Antibody replacements against a Caulobacter DUF4926 protein

The target is a DUF4926 domain-containing protein from unclassified Caulobacter.

Target sequence: MLDELDVVALLVDRPDLGLSKGQTGTIVCVYGKREAFEVEFVDDDGFTYGLETFRPEELLKLHFTKAA

Starting antibody Fv, numbered sequentially along each chain: VH: QVQLPESGPRLVKPSETLSLTCSVSGESISSGGYQWTWIRQHPGKGLEWIGNIDYSGSTNYSPSLKTRLTISIDTSKNQFYLRLNSATAADTAVYYCARAFATEFRGRSIPHGMGVWGQGTTVTVSS VL: DIVMTQSPLSLPVTPGEPASISCRSSQSPLQNRRALLVDWYLQKPGQSPQLLIYLIFIQASGVPDRFSGSGSGTYFTLKISRVEAEDVGVYYCMQLSDLPSTFGQGTKVEIK

Predicted starting complex, target first:
């Protein structure tokens, strides 16, 4: 279940935005009882290079496993 | 099932105040998560957003109308109101009320989806 | 203020054919530090506007599947996969992301 502040990867290409499948961003807003998600994409220098709204099926929630 | 009839005088004289009421039925206006919105449409023209109010009384106004505009709410009567002072012929329009969903974002309420509209009421500003 | 510019302003259609209406904003999300949210409304002759699409791509309740919305950045599109006679009227896009909320100028769809 996707929530605000989750780190997500795109499951689709968005060439209209210069975004590709697998690019990662952060959910910054959840709309309409999880009907739409605003995602911010930040470069290595900390600048926002993308800020767009996506369907839930276009996003994959990322999880990180720490080594024991 | 939710209805938003508009009411008020259909003829307003220049320099007088245009006053309209939107009566909400089928749900409580005290429910959070909505913005209660006024829209108008001049004869033969498109739609123009006027402003909105939430159940707590917080308002947003169109900058072009802000100096003459008051939107208010009475939750006990399940109504919200439009008051536009110093009316001119340019205020002649059909006035609609509408309900928008609202999402909280960075401390602000962001409207989306005006799914319920009133039937509209025509107001003519004329001598 | 964000200006929403619709194209075309007049759209004669033949029933059974697809139709497309675009809406372009004067400002990008990066300039406003927020993504644009766009609704689409239809005003049939003599009626109040009705919501077709909200949050760019969500169909409102009761809206036929032939209506779809898409877009991002500054460019948004409403598509009708197969136009029907009941689809005539004036279509408006509306941005609600920034104050004041603003409508496009409208696109009149009519049977040719």
């Amino acid at each position: 279940m996707l929530d605000e502040l989750d780190v997500v990867a795109l499951l689709v290409d968005r060439p209209d935005l210069g975004l590709s499948k697998g690019q990662t961003g952060t959910i910054v807003c959840v709309y309409g009882k999880r009907e739409a998600f605003e995602v911010e994409f930040v470069d290595d220098d900390g600048f926002t290079y993308g800020l767009e709204t996506f369907r839930p099926e276009e996003l994959l929630k990322l999880h990180f496993t720490k080594a024991a | 099932q939710v209805q938003l009839p508009e009411s008020g005088p259909r003829l307003v004289k220049p320099s007088e105040t245009l006053s309209l009421t939107c009566s909400v039925s089928g749900e409580s206006i005290s429910s959070g998560g909505y913005q209660w919105t006024w829209i108008r449409q001049h004869p033969g023209k498109g739609l123009e957003w006027i402003g909105n109010i939430d159940y707590s009384g917080s308002t947003n106004y169109s900058p072009s109308l802000k100096t003459r505009l008051t939107i208010s709410i009475d939750t006990s009567k399940n109504q919200f109101y439009l008051r536009l002072n110093s009316a001119t012929a340019a205020d002649t329009a059909v006035y609609y009320c509408a309900r928008a969903f609202a999402t909280e974002f960075r401390g602000r309420s962001i409207p989306h989806g005006m799914g319920v509209w009133g039937q509209g009421t025509t107001v003519t500003v004329s001598s | 203020d964000i200006v929403m510019t619709q194209s075309p302003l007049s759209l004669p259609v033949t029933p059974g054919e697809p139709a497309s209406i675009s809406c372009r904003s004067s400002q990008s999300p990066l300039q406003n530090r927020r993504a644009l949210l766009v609704d689409w409304y239809l005003q049939k002759p003599g009626q109040s506007p009705q919501l077709l699409i909200y949050l760019i791509f969500i169909q409102a309740s009761g809206v036929p599947d032939r209506f779809s919305g898409s877009g991002s950045g500054t460019y948004f599109t409403l598509k009708i996969s197969r136009v029907e006679a009941e689809d005539v009227g004036v279509y408006y896009c509306m941005q609600l992301s920034d104050l004041p909320s603003t409508f496009g100028q409208g696109t009149k769809v009519e049977i040719k």

All structures and binding effects described here are computed, not measured.

1. Problem: What does heavy F105->Y + light P29->S + light I58->V do to the starting design? Solution: Computed binding goes up, and this becomes the incumbent. Light P29 only grazes target L51 and E52, whereas serine hydrogen-bonds to the L51 backbone and to E52. Heavy Y105 keeps the contacts with target V28 and C29, and light V58 stays against target E35. The new bonds may help, but no replacement is tested alone.

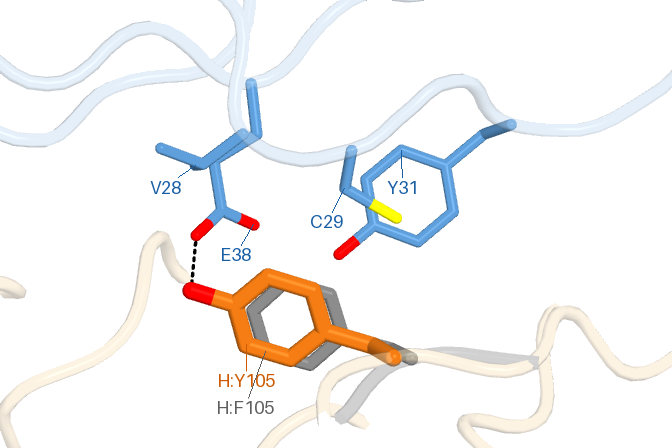
Heavy F105->Y near target V28, C29, Y31 and E38, with the old side chain gray, the new orange and target residues blue. The close-ups each come from a single predicted structure, whose polar contacts are dashed; the description keeps to bonds found in a majority of the models.

2. Problem: How does heavy Y55->H + heavy H112->Y + light S101->G compare with the incumbent? Solution: It ranks better, and all three replacements carry forward. Heavy H112 only brushes target Y31 and G32; the longer tyrosine rests against Y31 and hydrogen-bonds to the G32 backbone. This is the likeliest source of the gain, since the other two positions make no steady target contact. Light S29 meanwhile loses its hydrogen bonds.

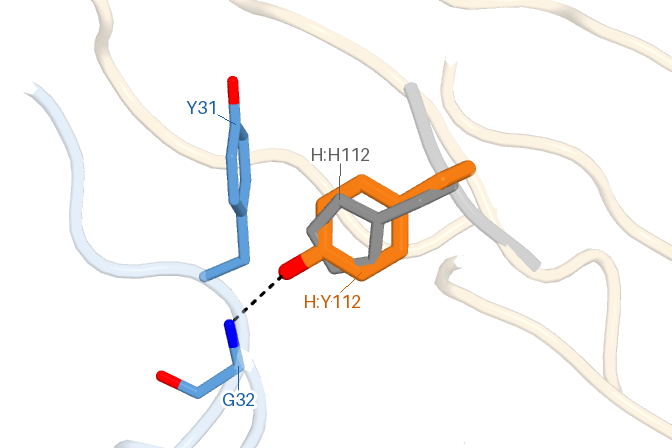
Heavy H112->Y beside target Y31 and G32.

3. Problem: What follows from light Y54->R + light L55->N + light V58->R? Solution: The modelled interaction gets far weaker, and the incumbent stays. The variant cannot be placed reliably, so its contacts are unknown. Removing light Y54, which hydrogen-bonds to target E35, and light L55, which lies against target Y31 and A36, may cost more than positive charge near E35 can repay.

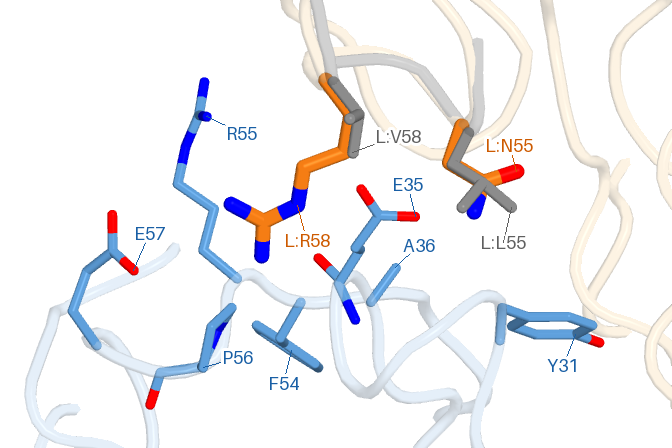
Light L55->N + light V58->R laid onto the earlier pose, near target Y31, E35, A36 and R55.

4. Problem: How does heavy Y112->H + light R34->Y + light F57->L fare? Solution: It ranks far worse, with no dependable binding position. In the incumbent, light F57 spans target A36, T53, F54 and R55, a surface that leucine may cover poorly. The step also removes the heavy Y112 hydroxyl, so the blame cannot be assigned to one site.

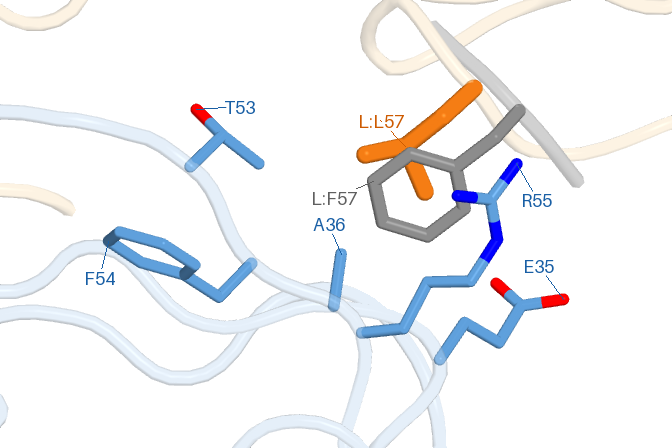
Light F57->L among target A36, T53, F54 and R55.

5. Problem: What is the effect of light L55->S + light I56->M + light F57->S? Solution: Computed binding drops steeply, and the pose is uncertain. This stretch of light CDR-L2 normally covers target Y31, A36 and T53 through R55. Small, polar serines probably leave much of that surface exposed.

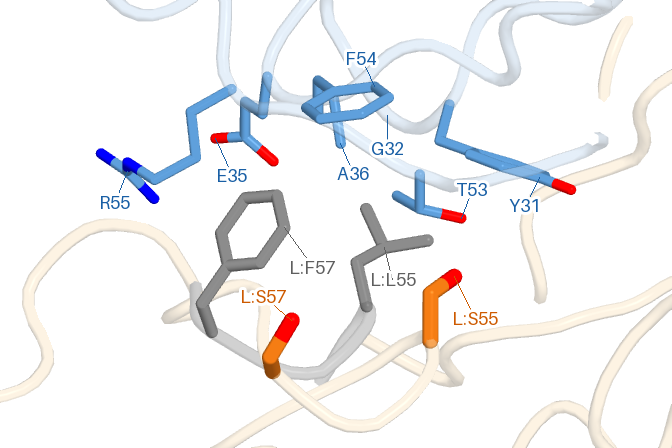
Light L55->S + light F57->S near target Y31, A36, T53 and F54.

6. Problem: Where does heavy T103->Q + light S29->F + light Y54->R rank? Solution: It ranks worse. Heavy Q103 keeps target Y31 and adds C29 and a hydrogen bond to the V30 backbone. Light F29 reaches target G50 as well as L51, and light R54 trades tyrosine's packing and hydrogen bond for a salt bridge with target E35. However, light L30 loses target Y49 and G50, which may outweigh these additions.

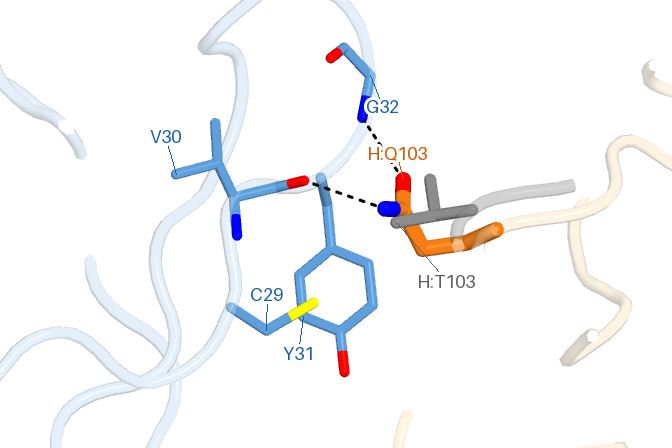
Heavy T103->Q beside target C29, V30 and Y31.

7. Problem: What happens with heavy T103->E + light R34->G + light V58->F? Solution: The predicted effect is strongly negative. Heavy E103 still meets target Y31, and light R34 has little contact to lose. The bulkier light F58 adds target R55, while neighboring light L55 loses target A36 and light F57 loses target A36 and T53. Crowding within the loop is a plausible cause.

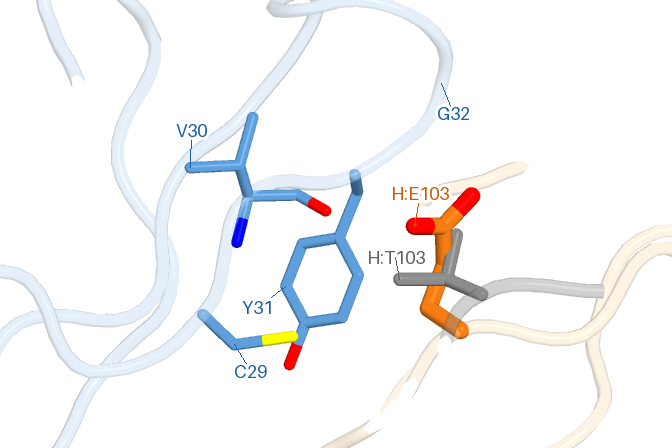
Heavy T103->E near target C29, V30 and Y31.

8. Problem: How does binding respond to light R33->I + light L37->D + light Y54->D? Solution: The modelled interaction gets much weaker. Light L37 lies against target Y31; its aspartate replacement hydrogen-bonds to target T53 but sits near E38, where like charges probably repel. Light D54 loses tyrosine's hold on target E35, and light L30 comes away from target Y49 through L51.

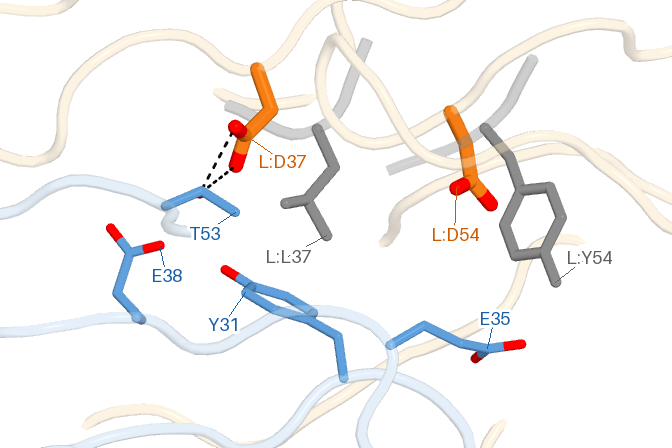
Light L37->D + light Y54->D with target Y31, E35, E38 and T53.

9. Problem: What comes of heavy T103->M + light L30->N + light Y54->N? Solution: Computed binding goes down sharply, and the pose shifts. Heavy M103 adds target C29 and E38, but neither asparagine makes steady contact. The likely costs are the lost packing of light L30 along target T48 through L51 and the lost bond from light Y54 to target E35.

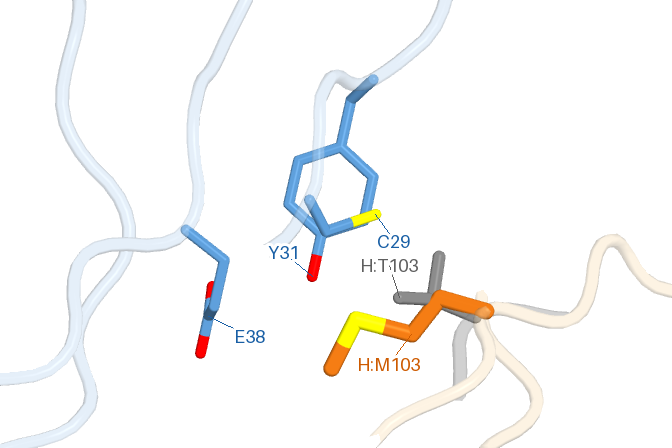
Heavy T103->M near target C29, Y31 and E38, with the old binder laid onto the new pose.

10. Problem: What does heavy R106->M + light A35->F + light L55->N change? Solution: The design ranks far worse. Light F35 extends beyond target Y31 to C29, E38 and L51. Yet light N55 loses target A36, and light L30, Y54 and I56 each lose some packing. The added ring apparently does not make up for these losses, and may contribute to them.

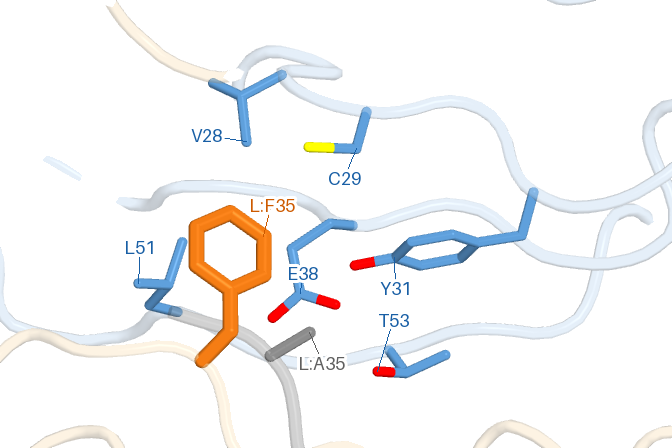
Light A35->F among target C29, Y31, E38 and L51.

11. Problem: How does heavy S30->N + heavy T103->H + heavy Y105->F perform? Solution: The predicted effect is negative. Heavy position 30 stays out of contact, and heavy H103 meets target Y31 as threonine does. In this comparison heavy Y105 touches target V28, C29 and E38 and hydrogen-bonds to E38, while phenylalanine retains only C29. The hydroxyl may therefore matter, although that bond does not appear in every model.

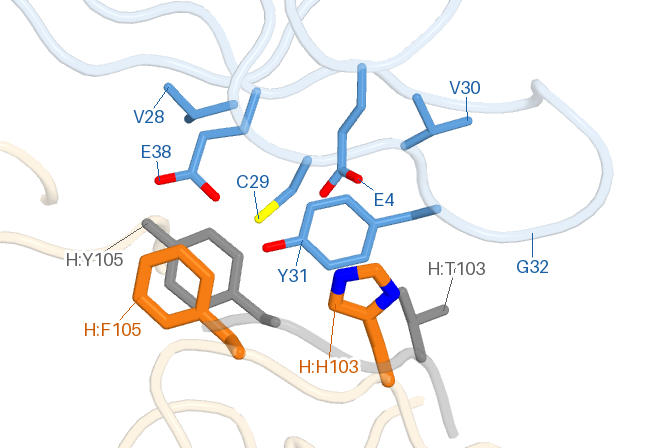
Heavy T103->H + heavy Y105->F near target V28, C29, Y31 and E38.

12. Problem: What results from heavy E104->M + light L30->Y + light F57->L? Solution: The modelled interaction weakens greatly, leaving no trustworthy pose. Heavy E104 only skims target C29, whereas light L30 and F57 each cover a broad patch, making the light replacements the likelier causes.

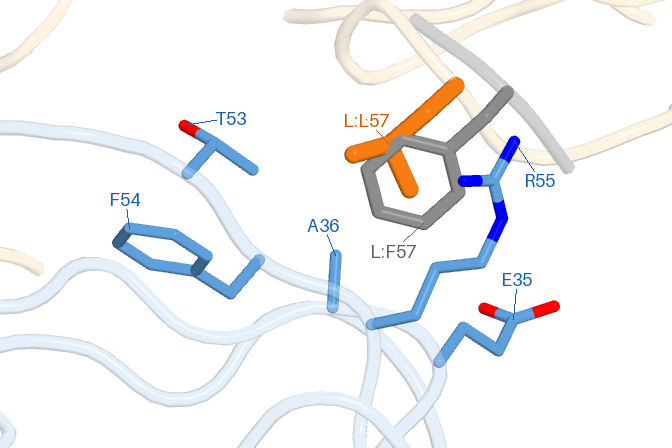
Light F57->L beside target A36, T53, F54 and R55.

13. Problem: Where does heavy Q35->E + light N32->L + light D98->H land? Solution: It ranks better and becomes the incumbent, with all three replacements kept. None of these positions touches the target steadily before or after, so the contacts do not explain the gain.

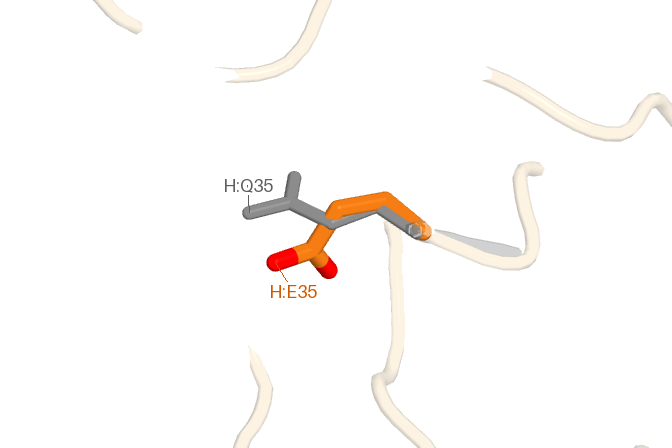
Heavy Q35->E, with no target residue close enough to draw.

14. Problem: What is predicted for heavy T103->A + light L30->D + light L55->N? Solution: Computed binding falls a long way. Heavy A103 keeps target Y31, but light D30 gives up the target T48 through L51 stretch and brings negative charge near target E52. Light N55 again loses target A36. Lost hydrophobic packing and charge repulsion probably both contribute.

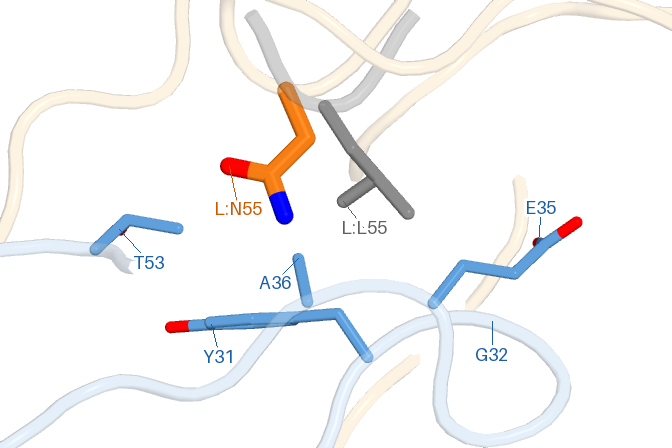
Light L55->N near target Y31, E35 and A36.

15. Problem: How does heavy Y112->R + light I56->L + light F57->L compare? Solution: It ranks far worse, and no reliable arrangement emerges. The step replaces the heavy tyrosine at target Y31 and G32, the light isoleucine at target T53 and the light ring spanning target A36, T53, F54 and R55. Every step that removes light F57 leaves the pose uncertain, suggesting that it is an anchor, though it never changes alone.

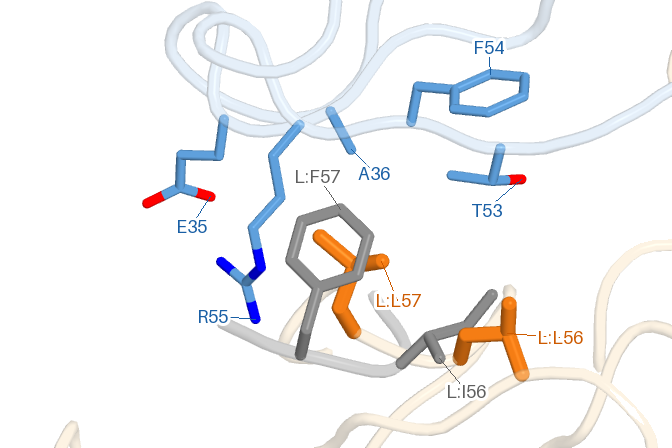
Light I56->L + light F57->L with target A36, T53, F54 and R55.

The best design comes from step 13, combines the replacements of steps 1, 2 and 13, and ranks far better than the start, with a confidently predicted interface.

Final sequence: VH: QVQLPESGPRLVKPSETLSLTCSVSGESISSGGYEWTWIRQHPGKGLEWIGNIDHSGSTNYSPSLKTRLTISIDTSKNQFYLRLNSATAADTAVYYCARAFATEYRGRSIPYGMGVWGQGTTVTVSS VL: DIVMTQSPLSLPVTPGEPASISCRSSQSSLQLRRALLVDWYLQKPGQSPQLLIYLIFVQASGVPDRFSGSGSGTYFTLKISRVEAEDVGVYYCMQLSHLPGTFGQGTKVEIK

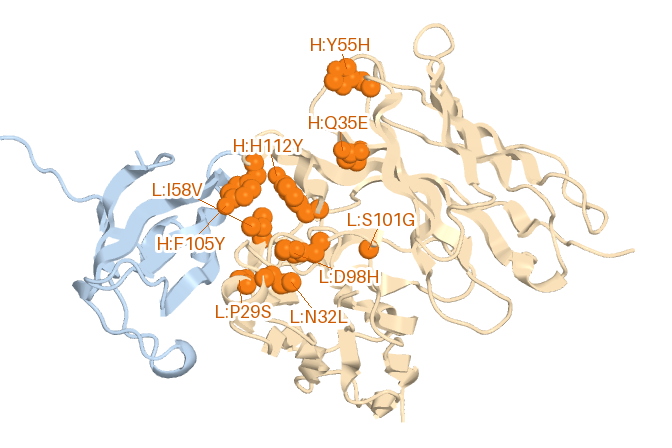
The final complex, with the target pale blue, the binder pale orange and side chains that differ from the start as orange spheres.

Because replacements always come in groups, the preferences at single positions are inferences. The predictions favor hydrophobic coverage by the light chain: aromatic F57 over target A36 and T53 through R55, light L55 at target Y31 and A36, and light L30 along target T48 through L51. Light L37, I56 and V58 add aliphatic packing.

They also favor tyrosines that combine packing with hydrogen bonding: light Y54 at target E35, heavy Y112 at target Y31 and G32 and, less certainly, heavy Y105 near target C29 and E38. Compact heavy T103 and light S29 and A35 remain in the best design. Light framework residues G69, S72 and G73 supply further hydrogen bonds, but no step tests them.

The predictions disfavor shrinking light F57, putting small polar residues at light 30, 54 or 55, and placing acidic side chains near target E35, E38 or E52. Larger side chains that add contacts bring no predicted benefit in these designs when established packing is lost elsewhere.